# Editing an antibody Fv against ribosomal protein bS16

The target was the bacterial small ribosomal subunit protein bS16.

Target sequence: MATVAIRLKRMGTKKKPHNRIIVIDRQRARDGRAIEEVGYYDASKQPPLVKMDVERIRYWVSQGAACSPTVKTLFKRYVAAGAGTAPAA

Starting heavy and light chains, each numbered sequentially: VH: QVQLVESGGGVVQPGRSLRLSCAASGFTFSDYHMHWIRQSPGKGLEWVAIIYLSDTLKYYADSVKGRFTISRDNSKNTLYLQMNSLRAEDTAVYYCAKNGRSFFGGPYGSDVWGQGTTVTVSS VL: DIQMTQSPSTLSTSVGDRVTITCRASQSVYSYLAWYQQKPGKAPKLLIYKASMLQSGVPSRFSGSGSGTEFTLTISSLQPDDFATYYCQQTYATYTFGQGTKLEIK

The two are predicted to dock like this:
């Protein structure tokens, strides 16, 4: 099992939900506190507001981080839209 | 107001151990990742280790891996560096540094530093 | 570890000059680069983070640019307070520093 995960953290109220995209240490993260914030997702906006730090998410995945299904879906869409395409190395 | 104060430096012989401490004040210590960074006349600044806000996620420079252990006690607002099997090349001023953090994105560098504690490893 | 190489190692210059210091990474660090200023007997001071973002309280004559493997710190009009040693640091992984650039008065 991965010790680091990337998931949504729900913020706001039921009628005005918005989410942070966070990196957590599954073993010792008390109260679900993030070790990093790598994005934001607000489904209540039209269109939905998505911000992701693509390079930082790729770093954590390279370190063995497990993305939640929702984060995987958002990430694929975000990269496909070209919003987080990194310059060629 | 934000302050980091290192202690525990000294003169030791090669192969010995030393434990450094860093007392933090003026901010919520448990919310921040912390670094040890050292500086010597021959090598300049050298990153040593990071510990994330929990005490289980840690990374080390190759030059110290297996010999040094970073740790923290959030209840005491204190960062530690246990240095074992010390070598002459570990001679340096050791800084405690606070990781900068913003709303979005990853690490930003070290925005607050202590004044350092000197470790000298010599015969 | 990612190697960071600064150039020049030493730069002699005068008040009012435009100064450029370069930092090169052995592999891409994207935009995860910080610049520090250090004066003798003092701890380093953060100037720039994320390659181009000015740290709070740092004068606007300092600027950073670059991405990937090549980065530049620029001081647009050098002041007496700016004579110091400057370090780059990649903050992508393992946080390695460049060897430093000493900026001296001439």
């Amino acid at each position: 099992m991965a010790t680091v995960a990337i998931r949504l953290k729900r913020m706001g109220t039921k009628k005005k939900p918005h989410n942070r995209i966070i990196v957590i240490d599954r073993q010792r993260a008390r109260d679900g506190r993030a070790i990093e914030e790598v994005g934001y997702y607000d489904a209540s906006k039209q269109p939905p507001l998505v911000k992701m730090d693509v390079e930082r998410i790729r770093y954590w995945v390279s370190q063995g981080a497990a993305c939640s299904p929702t984060v995987k879906t958002l990430f694929k869409r975000y990269v496909a839209a070209g919003a987080g395409t990194a310059p060629a190395a | 107001q934000v302050q980091l104060v290192e202690s525990g430096g000294g003169v030791v012989q090669p192969g010995r151990s030393l434990r450094l401490s860093c007392a933090a004040s003026g901010f919520t210590f448990s919310d921040y990742h912390m670094h040890w960074i050292r500086q010597s006349p021959g090598k300049g600044l050298e990153w040593v280790a990071i510990i994330y806000l929990s005490d289980t996620l840690k990374y080390y420079a190759d030059s110290v891996k297996g010999r040094f252990t970073i740790s923290r006690d959030n209840s005491k607002n204190t960062l530690y560096l246990q240095m074992n099997s010390l070598r002459a090349e570990d001679t340096a001023v050791y800084y405690c540094a606070k990781n900068g953090r913003s709303f979005f994105g990853g690490p930003y560098g070290s925005d607050v530093w202590g004044q350092g504690t000197t470790v000298t490893v010599s015969s | 570890d990612i190697q960071m190489t600064q150039s020049p190692s030493t730069l002699s210059t005068s008040v009012g000059d435009r100064v450029t210091i370069t930092c090169r990474a052995s592999q891409s660090v994207y935009s995860y680069l910080a610049w520090y200023q250090q004066k003798p007997g003092k701890a380093p001071k953060l100037l720039i983070y994320k390659a181009s973002m000015l740290q709070s309280g740092v004068p606007s004559r300092f600027s950073g640019s670059g991405s990937g493997t090549e980065f530049t710190l620029t001081i647009s009009s050098l002041q007496p307070d700016d004579f110091a040693t400057y370090y780059c640091q990649q903050t992508y992984a393992t946080y390695t520093f460049g060897q430093g650039t000493k900026l001296e008065i001439k």

All structures and binding effects described here were predicted, not measured.

## Heavy R101N and light A93I

Heavy R101N with light A93I probably left the binder holding the target far less tightly. Heavy Arg101 had only grazed target Glu36 and Glu37, while light Ala93 had rested against target Tyr59. The candidate had no reliable pose, so neither edit could be singled out, and both were dropped.

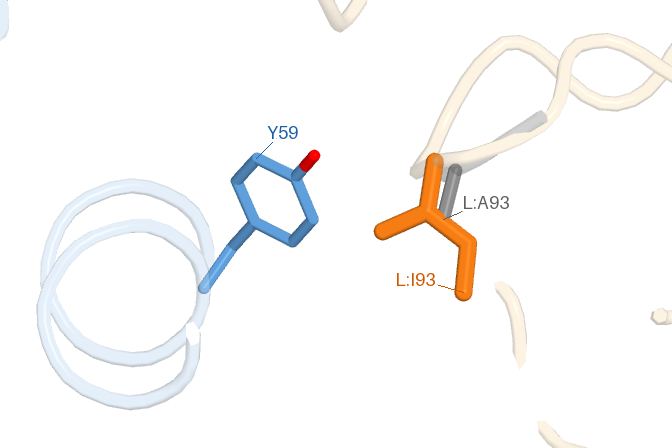
Light A93I near target Tyr59, overlaid on the earlier pose, with the old side chain gray, the new one orange and target residues blue. Throughout, dashed lines are the polar contacts of just the one model drawn; the text goes by what most predictions agree on, which may be fewer bonds.

## Light Y92H

With light Y92H, predicted binding came out stronger than for the starting design. Light Tyr92 had packed against target Tyr59 and hydrogen-bonded through its backbone to target Arg56. Histidine kept those contacts, added a side-chain hydrogen bond to Arg56 and packed against target Glu55.

A neutral histidine ring can accept a hydrogen bond from arginine, which may have outweighed the loss of a salt bridge between light Lys50 and target Asp53. The edit was carried forward.

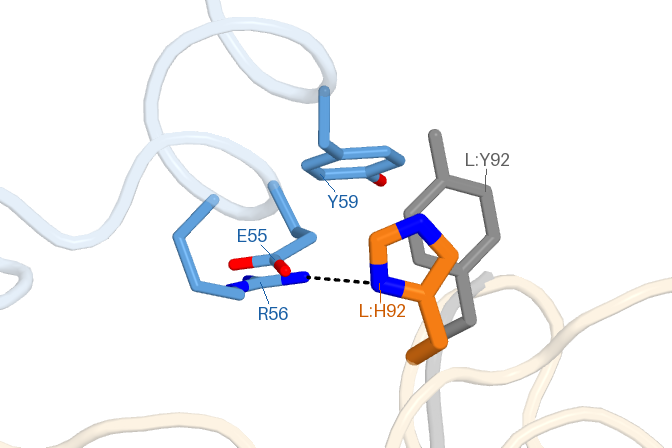
Light Y92H with target Glu55, Arg56 and Tyr59.

## Heavy F104D and light Y30S

After heavy F104D and light Y30S, predicted affinity was about the same as for the best design so far. Heavy Phe104 had only brushed target Arg20 and Glu37, and aspartate was similarly peripheral. Light Ser30 retained the tyrosine's packing against target Glu55 and added a backbone hydrogen bond to it. Neither aromatic ring seemed essential here, although opposing effects could have cancelled. Neither edit was kept.

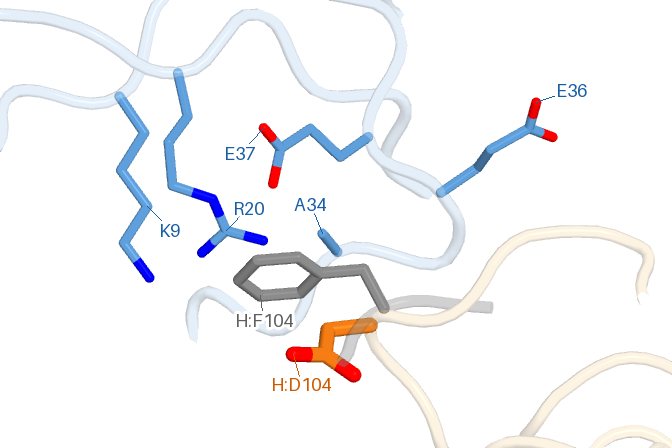
Heavy F104D with target Lys9, Arg20, Ala34, Glu36 and Glu37.

## Heavy F103E and G105L

Heavy F103E and G105L together pushed predicted binding upward. Heavy position 103 had no lasting target contact as either phenylalanine or glutamate. Heavy Gly105 had skimmed target Ile35, Glu36 and Glu37, whereas leucine packed against both glutamates and formed a backbone-to-backbone hydrogen bond with Glu37.

Leucine offers a surface for the carbon stems of glutamates and is less flexible than glycine, so it may have settled the loop against this strand. It was never tested alone, however. Both edits were carried forward.

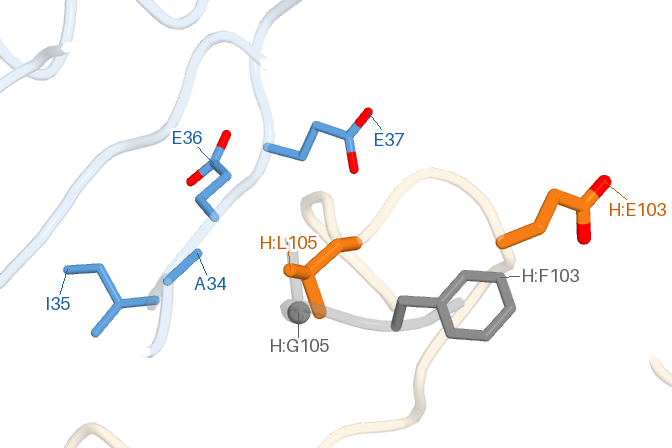
Heavy G105L and F103E with target Ala34, Ile35, Glu36 and Glu37.

## Heavy Y59I and light H92D

In the prediction, heavy Y59I with light H92D left the binder much less tightly bound. Heavy Tyr59 had lain against target Trp60, and light His92 had engaged target Glu55, Arg56 and Tyr59. No dependable pose emerged. Aspartate might have been repelled by Glu55, but losing either ring could also have mattered. Both edits were discarded.

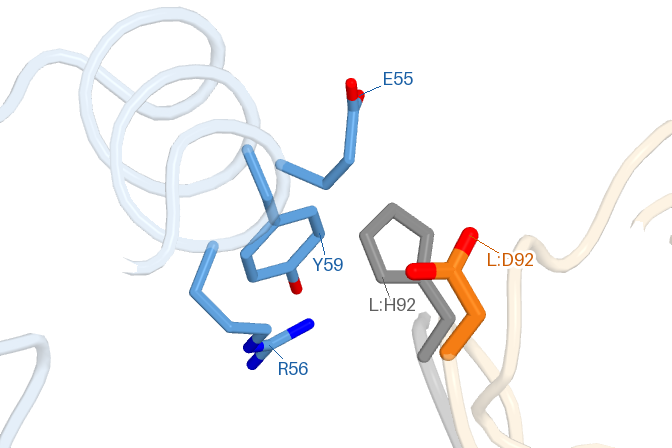
Light H92D with target Glu55, Arg56 and Tyr59.

## Heavy H33F

With heavy H33F, modelled binding was weaker than for the best design so far. Heavy His33 had both packed against target Ile35 and hydrogen-bonded to its backbone. Phenylalanine preserved the packing, but its ring has no nitrogen to make that bond. Even beside a hydrophobic side chain, the target's backbone apparently needed a polar partner. Histidine stayed.

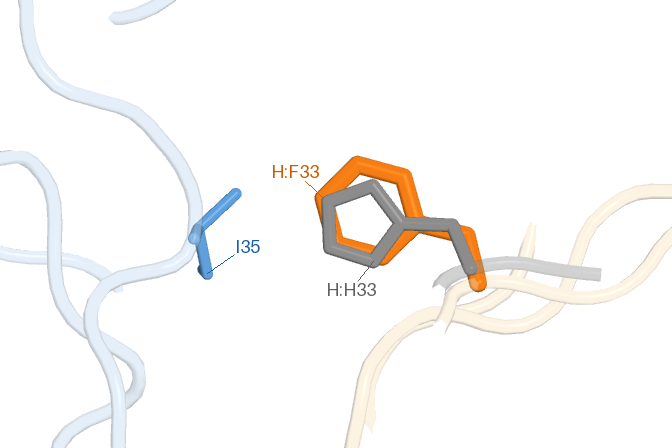
Heavy H33F with target Ile35.

## Heavy T56Y and Y59Q

After heavy T56Y and Y59Q, computed affinity was lower. Heavy Thr56 had hydrogen-bonded to target Asp25 and Gln27, while the bulkier tyrosine merely packed against Gln27. Heavy Gln59 traded packing on target Trp60 for hydrogen bonds to target Tyr59 and Gln63, and heavy Asp55 lost its salt bridge to target Arg28. The new bonds seemingly did not repay these losses, and the pair was dropped.

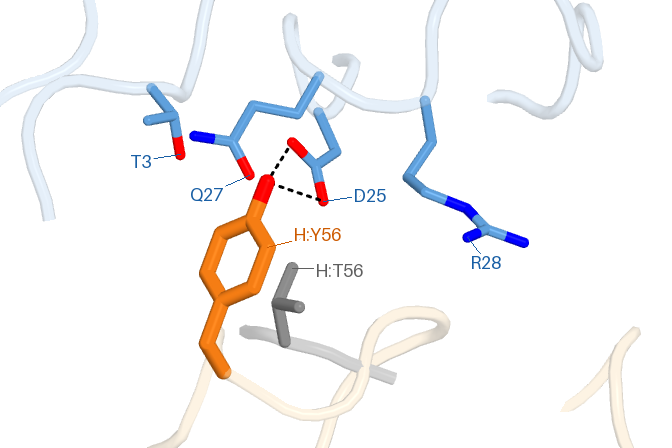
Heavy T56Y with target Thr3, Asp25, Gln27 and Arg28.

## Light Y30P and Y32P

Light Y30P and Y32P pushed expected binding downward. Light Pro30 still packed against target Glu55, as the tyrosine had. Light Tyr32 had hydrogen-bonded to target Asp53 and lain against Arg56, but proline made no sustained contact. It lacks tyrosine's reach and hydroxyl, which plausibly explained the decline, though the prolines may also have distorted the loop. Neither was kept.

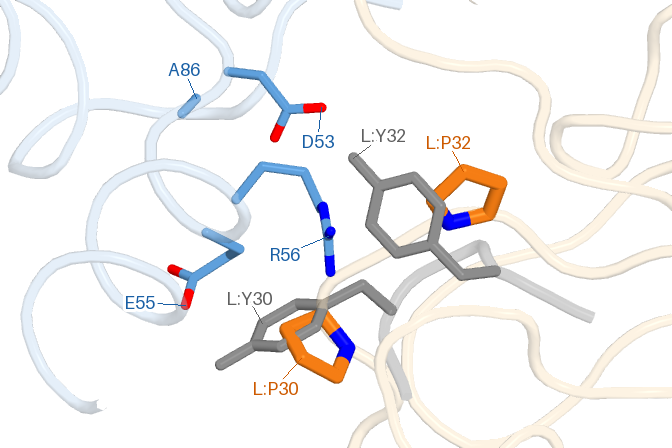
Light Y32P and Y30P with target Asp53, Glu55, Arg56 and Ala86.

## Heavy D31Y

Heavy D31Y probably loosened the binder's hold on the target. Heavy Asp31 had formed a salt bridge with target Arg33, which the uncharged tyrosine could only pack against. The backbone hydrogen bond from heavy Ser30 to Arg33 also disappeared, as did the salt bridge from heavy Asp55 to target Arg28. This arginine-rich loop appeared to prefer a negative charge here, and aspartate stayed.

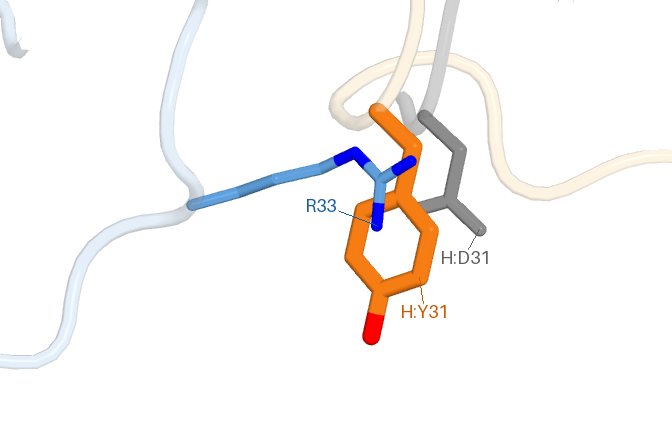
Heavy D31Y with target Arg33.

## Heavy P107E and light Y32I

With heavy P107E and light Y32I, predicted binding came out far weaker than for the best design so far. Heavy Pro107 and light Tyr32 had both packed against target Arg56, and the tyrosine had also hydrogen-bonded to target Asp53. Replacing both rings may have dismantled the arginine's resting place, but the pose was too uncertain to tell. Both edits were dropped.

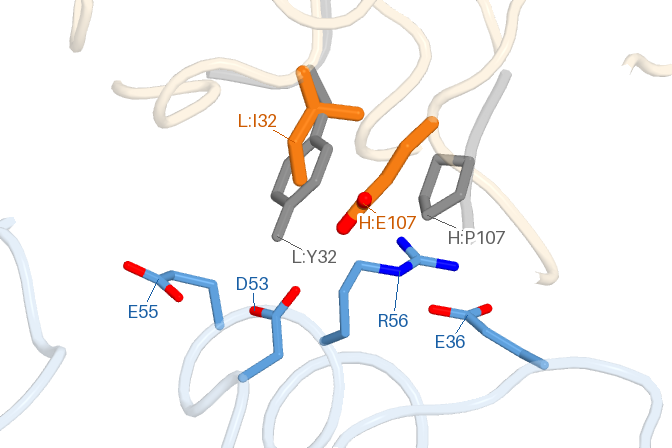
Light Y32I and heavy P107E, overlaid on the earlier pose, with target Glu36, Asp53, Glu55 and Arg56.

## Heavy T56G

After heavy T56G, predicted affinity was much lower. Heavy Thr56's hydrogen bonds to target Asp25 and Gln27 vanished, and glycine made no persistent contact. Neighboring heavy Asp55 also lost its salt bridge to target Arg28. The earlier tyrosine had lost the same bonds, suggesting that a small hydroxyl-bearing side chain both engaged the target and organized this loop. Threonine stayed.

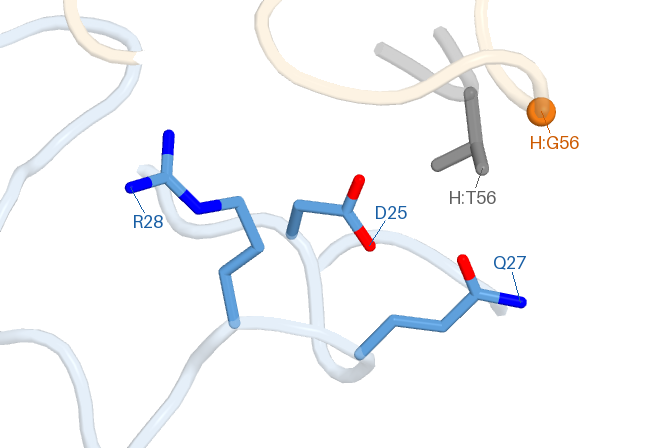
Heavy T56G with target Asp25, Gln27 and Arg28.

## Heavy D55E and light T91V

Heavy D55E with light T91V moved computed binding upward. The longer heavy Glu55 only grazed target Arg28, giving up the aspartate's salt bridge, and light position 91 had no stable target contact before or after. Elsewhere, heavy Leu57 gained a backbone hydrogen bond to target Asp25, and heavy Leu105 gained packing against target Ile35.

The edited residues' own contacts did not explain the gain, which may have come from a small shift in fit. Both edits were carried forward.

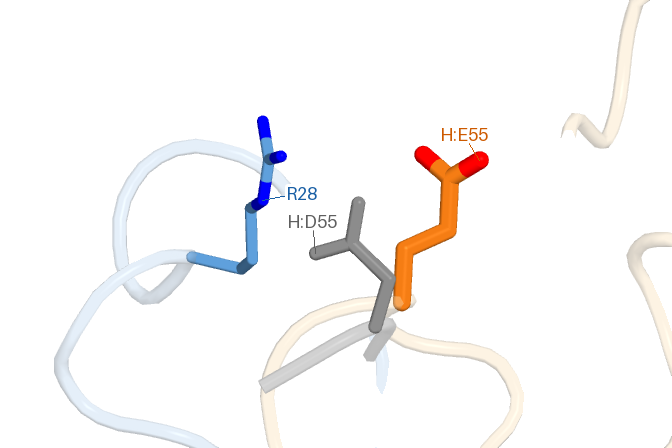
Heavy D55E with target Arg28.

## Heavy S54K

Heavy S54K was predicted to leave the binder far less tightly bound. Heavy Ser54 had hydrogen-bonded to target Asp25 and packed against Asp25 and Arg28. Lysine did not pair with Asp25, and instead brought its positive charge close to Arg28. Heavy Leu57 also lost its backbone bond to Asp25. Repulsion and lost hydrogen bonding were the likely causes, and serine stayed.

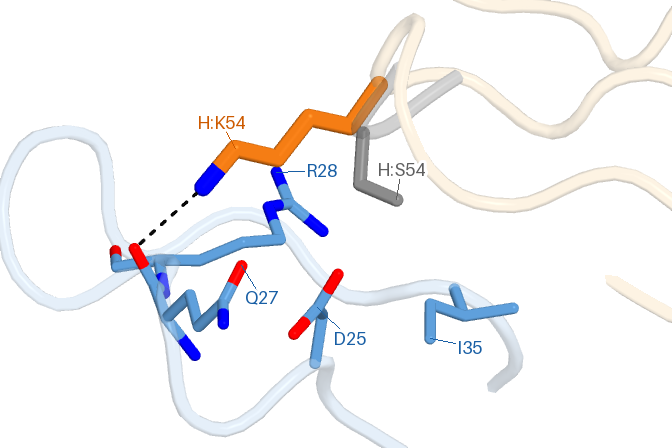
Heavy S54K with target Asp25, Gln27, Arg28 and Ile35.

## Heavy Y52L and light Y32R

With heavy Y52L and light Y32R, modelled binding was far weaker than for the best design so far. Heavy Tyr52 had packed against target Ile35 and Trp60, but leucine reached only Ile35, and heavy Leu57 lost Trp60 too. Light Arg32 replaced the tyrosine's hydrogen bond to target Asp53 with a salt bridge, yet sat against the like-charged Arg56. Lost packing, repulsion or both could have been responsible. Neither edit was kept.

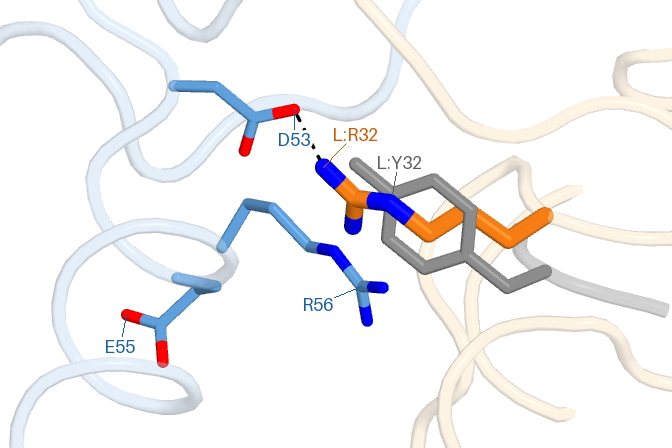
Light Y32R with target Asp53, Glu55 and Arg56.

## Heavy L53Y

After heavy L53Y, expected affinity was lower. Heavy Leu53 had packed against target Arg33. Tyrosine packed against target Arg30, Arg33 and Ile35 and hydrogen-bonded to the backbones of both arginines.

Those gains did not explain the outcome, but heavy Ser30 lost its bond to Arg33, heavy Leu57 its bond to target Asp25, and heavy Leu105 its packing on Ile35. The larger ring may have displaced its neighbors, so richer local contacts need not improve the whole interface. Leucine stayed.

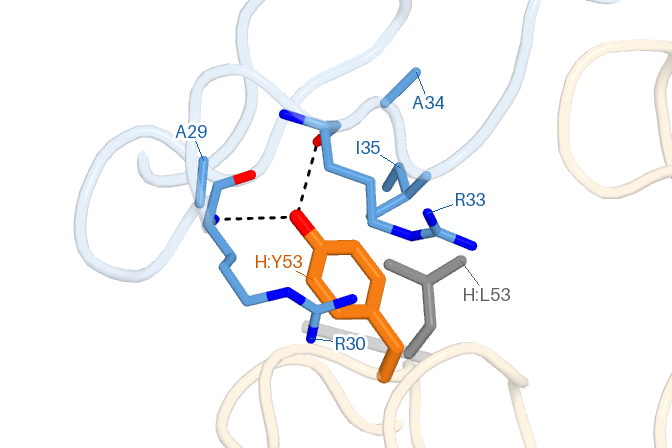
Heavy L53Y with target Ala29, Arg30, Arg33, Ala34 and Ile35.

## Light H92W

Light H92W pushed predicted binding downward. Tryptophan packed against target Glu55, Arg56 and Tyr59 and retained the backbone hydrogen bond to Arg56, but lost histidine's side-chain bond to it. The original tyrosine had lacked that bond too, suggesting that a well-placed acceptor mattered more than ring size. Histidine stayed.

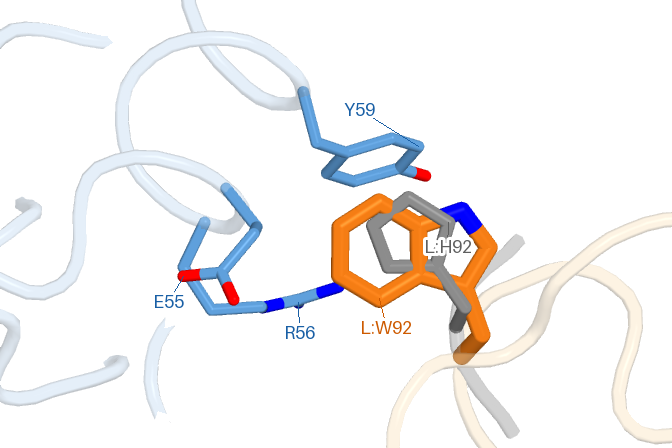
Light H92W with target Glu55, Arg56 and Tyr59.

## Heavy L57F and P107S

Heavy L57F with P107S probably weakened binding greatly. Heavy Leu57 had packed against target Val4 and Trp60 and hydrogen-bonded through its backbone to Asp25, while heavy Pro107 had rested on target Arg56. No trustworthy pose was found. Phenylalanine may have crowded its site, or serine may have loosened its loop. Both edits were discarded.

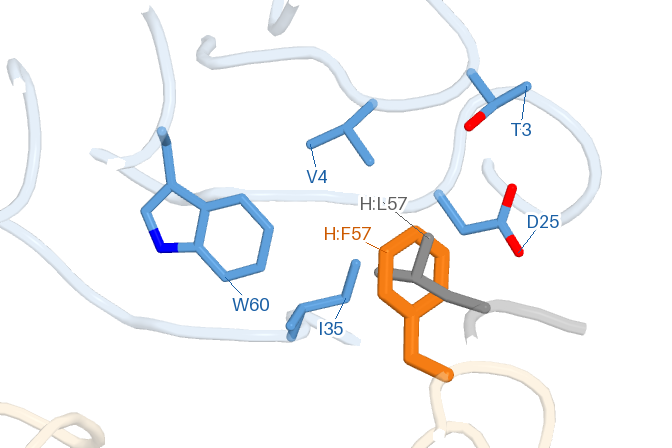
Heavy L57F with target Thr3, Val4, Asp25, Ile35 and Trp60.

## The resulting design

The best design overall carried heavy D55E, F103E and G105L with light T91V and Y92H. It was predicted to bind far better than the starting design, with a confidently modelled interface.

Final sequences: VH: QVQLVESGGGVVQPGRSLRLSCAASGFTFSDYHMHWIRQSPGKGLEWVAIIYLSETLKYYADSVKGRFTISRDNSKNTLYLQMNSLRAEDTAVYYCAKNGRSEFLGPYGSDVWGQGTTVTVSS VL: DIQMTQSPSTLSTSVGDRVTITCRASQSVYSYLAWYQQKPGKAPKLLIYKASMLQSGVPSRFSGSGSGTEFTLTISSLQPDDFATYYCQQVHATYTFGQGTKLEIK

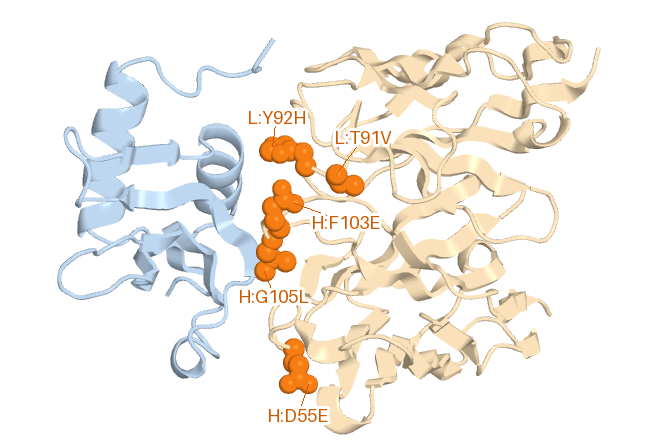
The final complex, with the target pale blue, the binder pale orange and side chains that differ from the start as orange spheres.

## What the predictions favored for bS16

Around target Asp25, Arg28 and Arg33, the predictions favored small hydroxyl-bearing residues at heavy 54 and 56, an acid at heavy 31, and leucine over tyrosine at heavy 53. Along target Ile35 to Glu37, they favored a hydrogen-bonding histidine at heavy 33 and, probably, leucine at heavy 105. Heavy Tyr52, Leu57 and Tyr59 supplied hydrophobic cover for target Trp60.

Target Arg56 was best served by a compact hydrogen-bonding ring at light 92, supported by light Tyr32 and heavy Pro107. Support for those last two, and for the residues covering Trp60, came only from paired edits.

The predictions argued against placing positive charges beside the target's arginines, putting glycine at heavy 56, and trading well-placed polar contacts for aromatic bulk.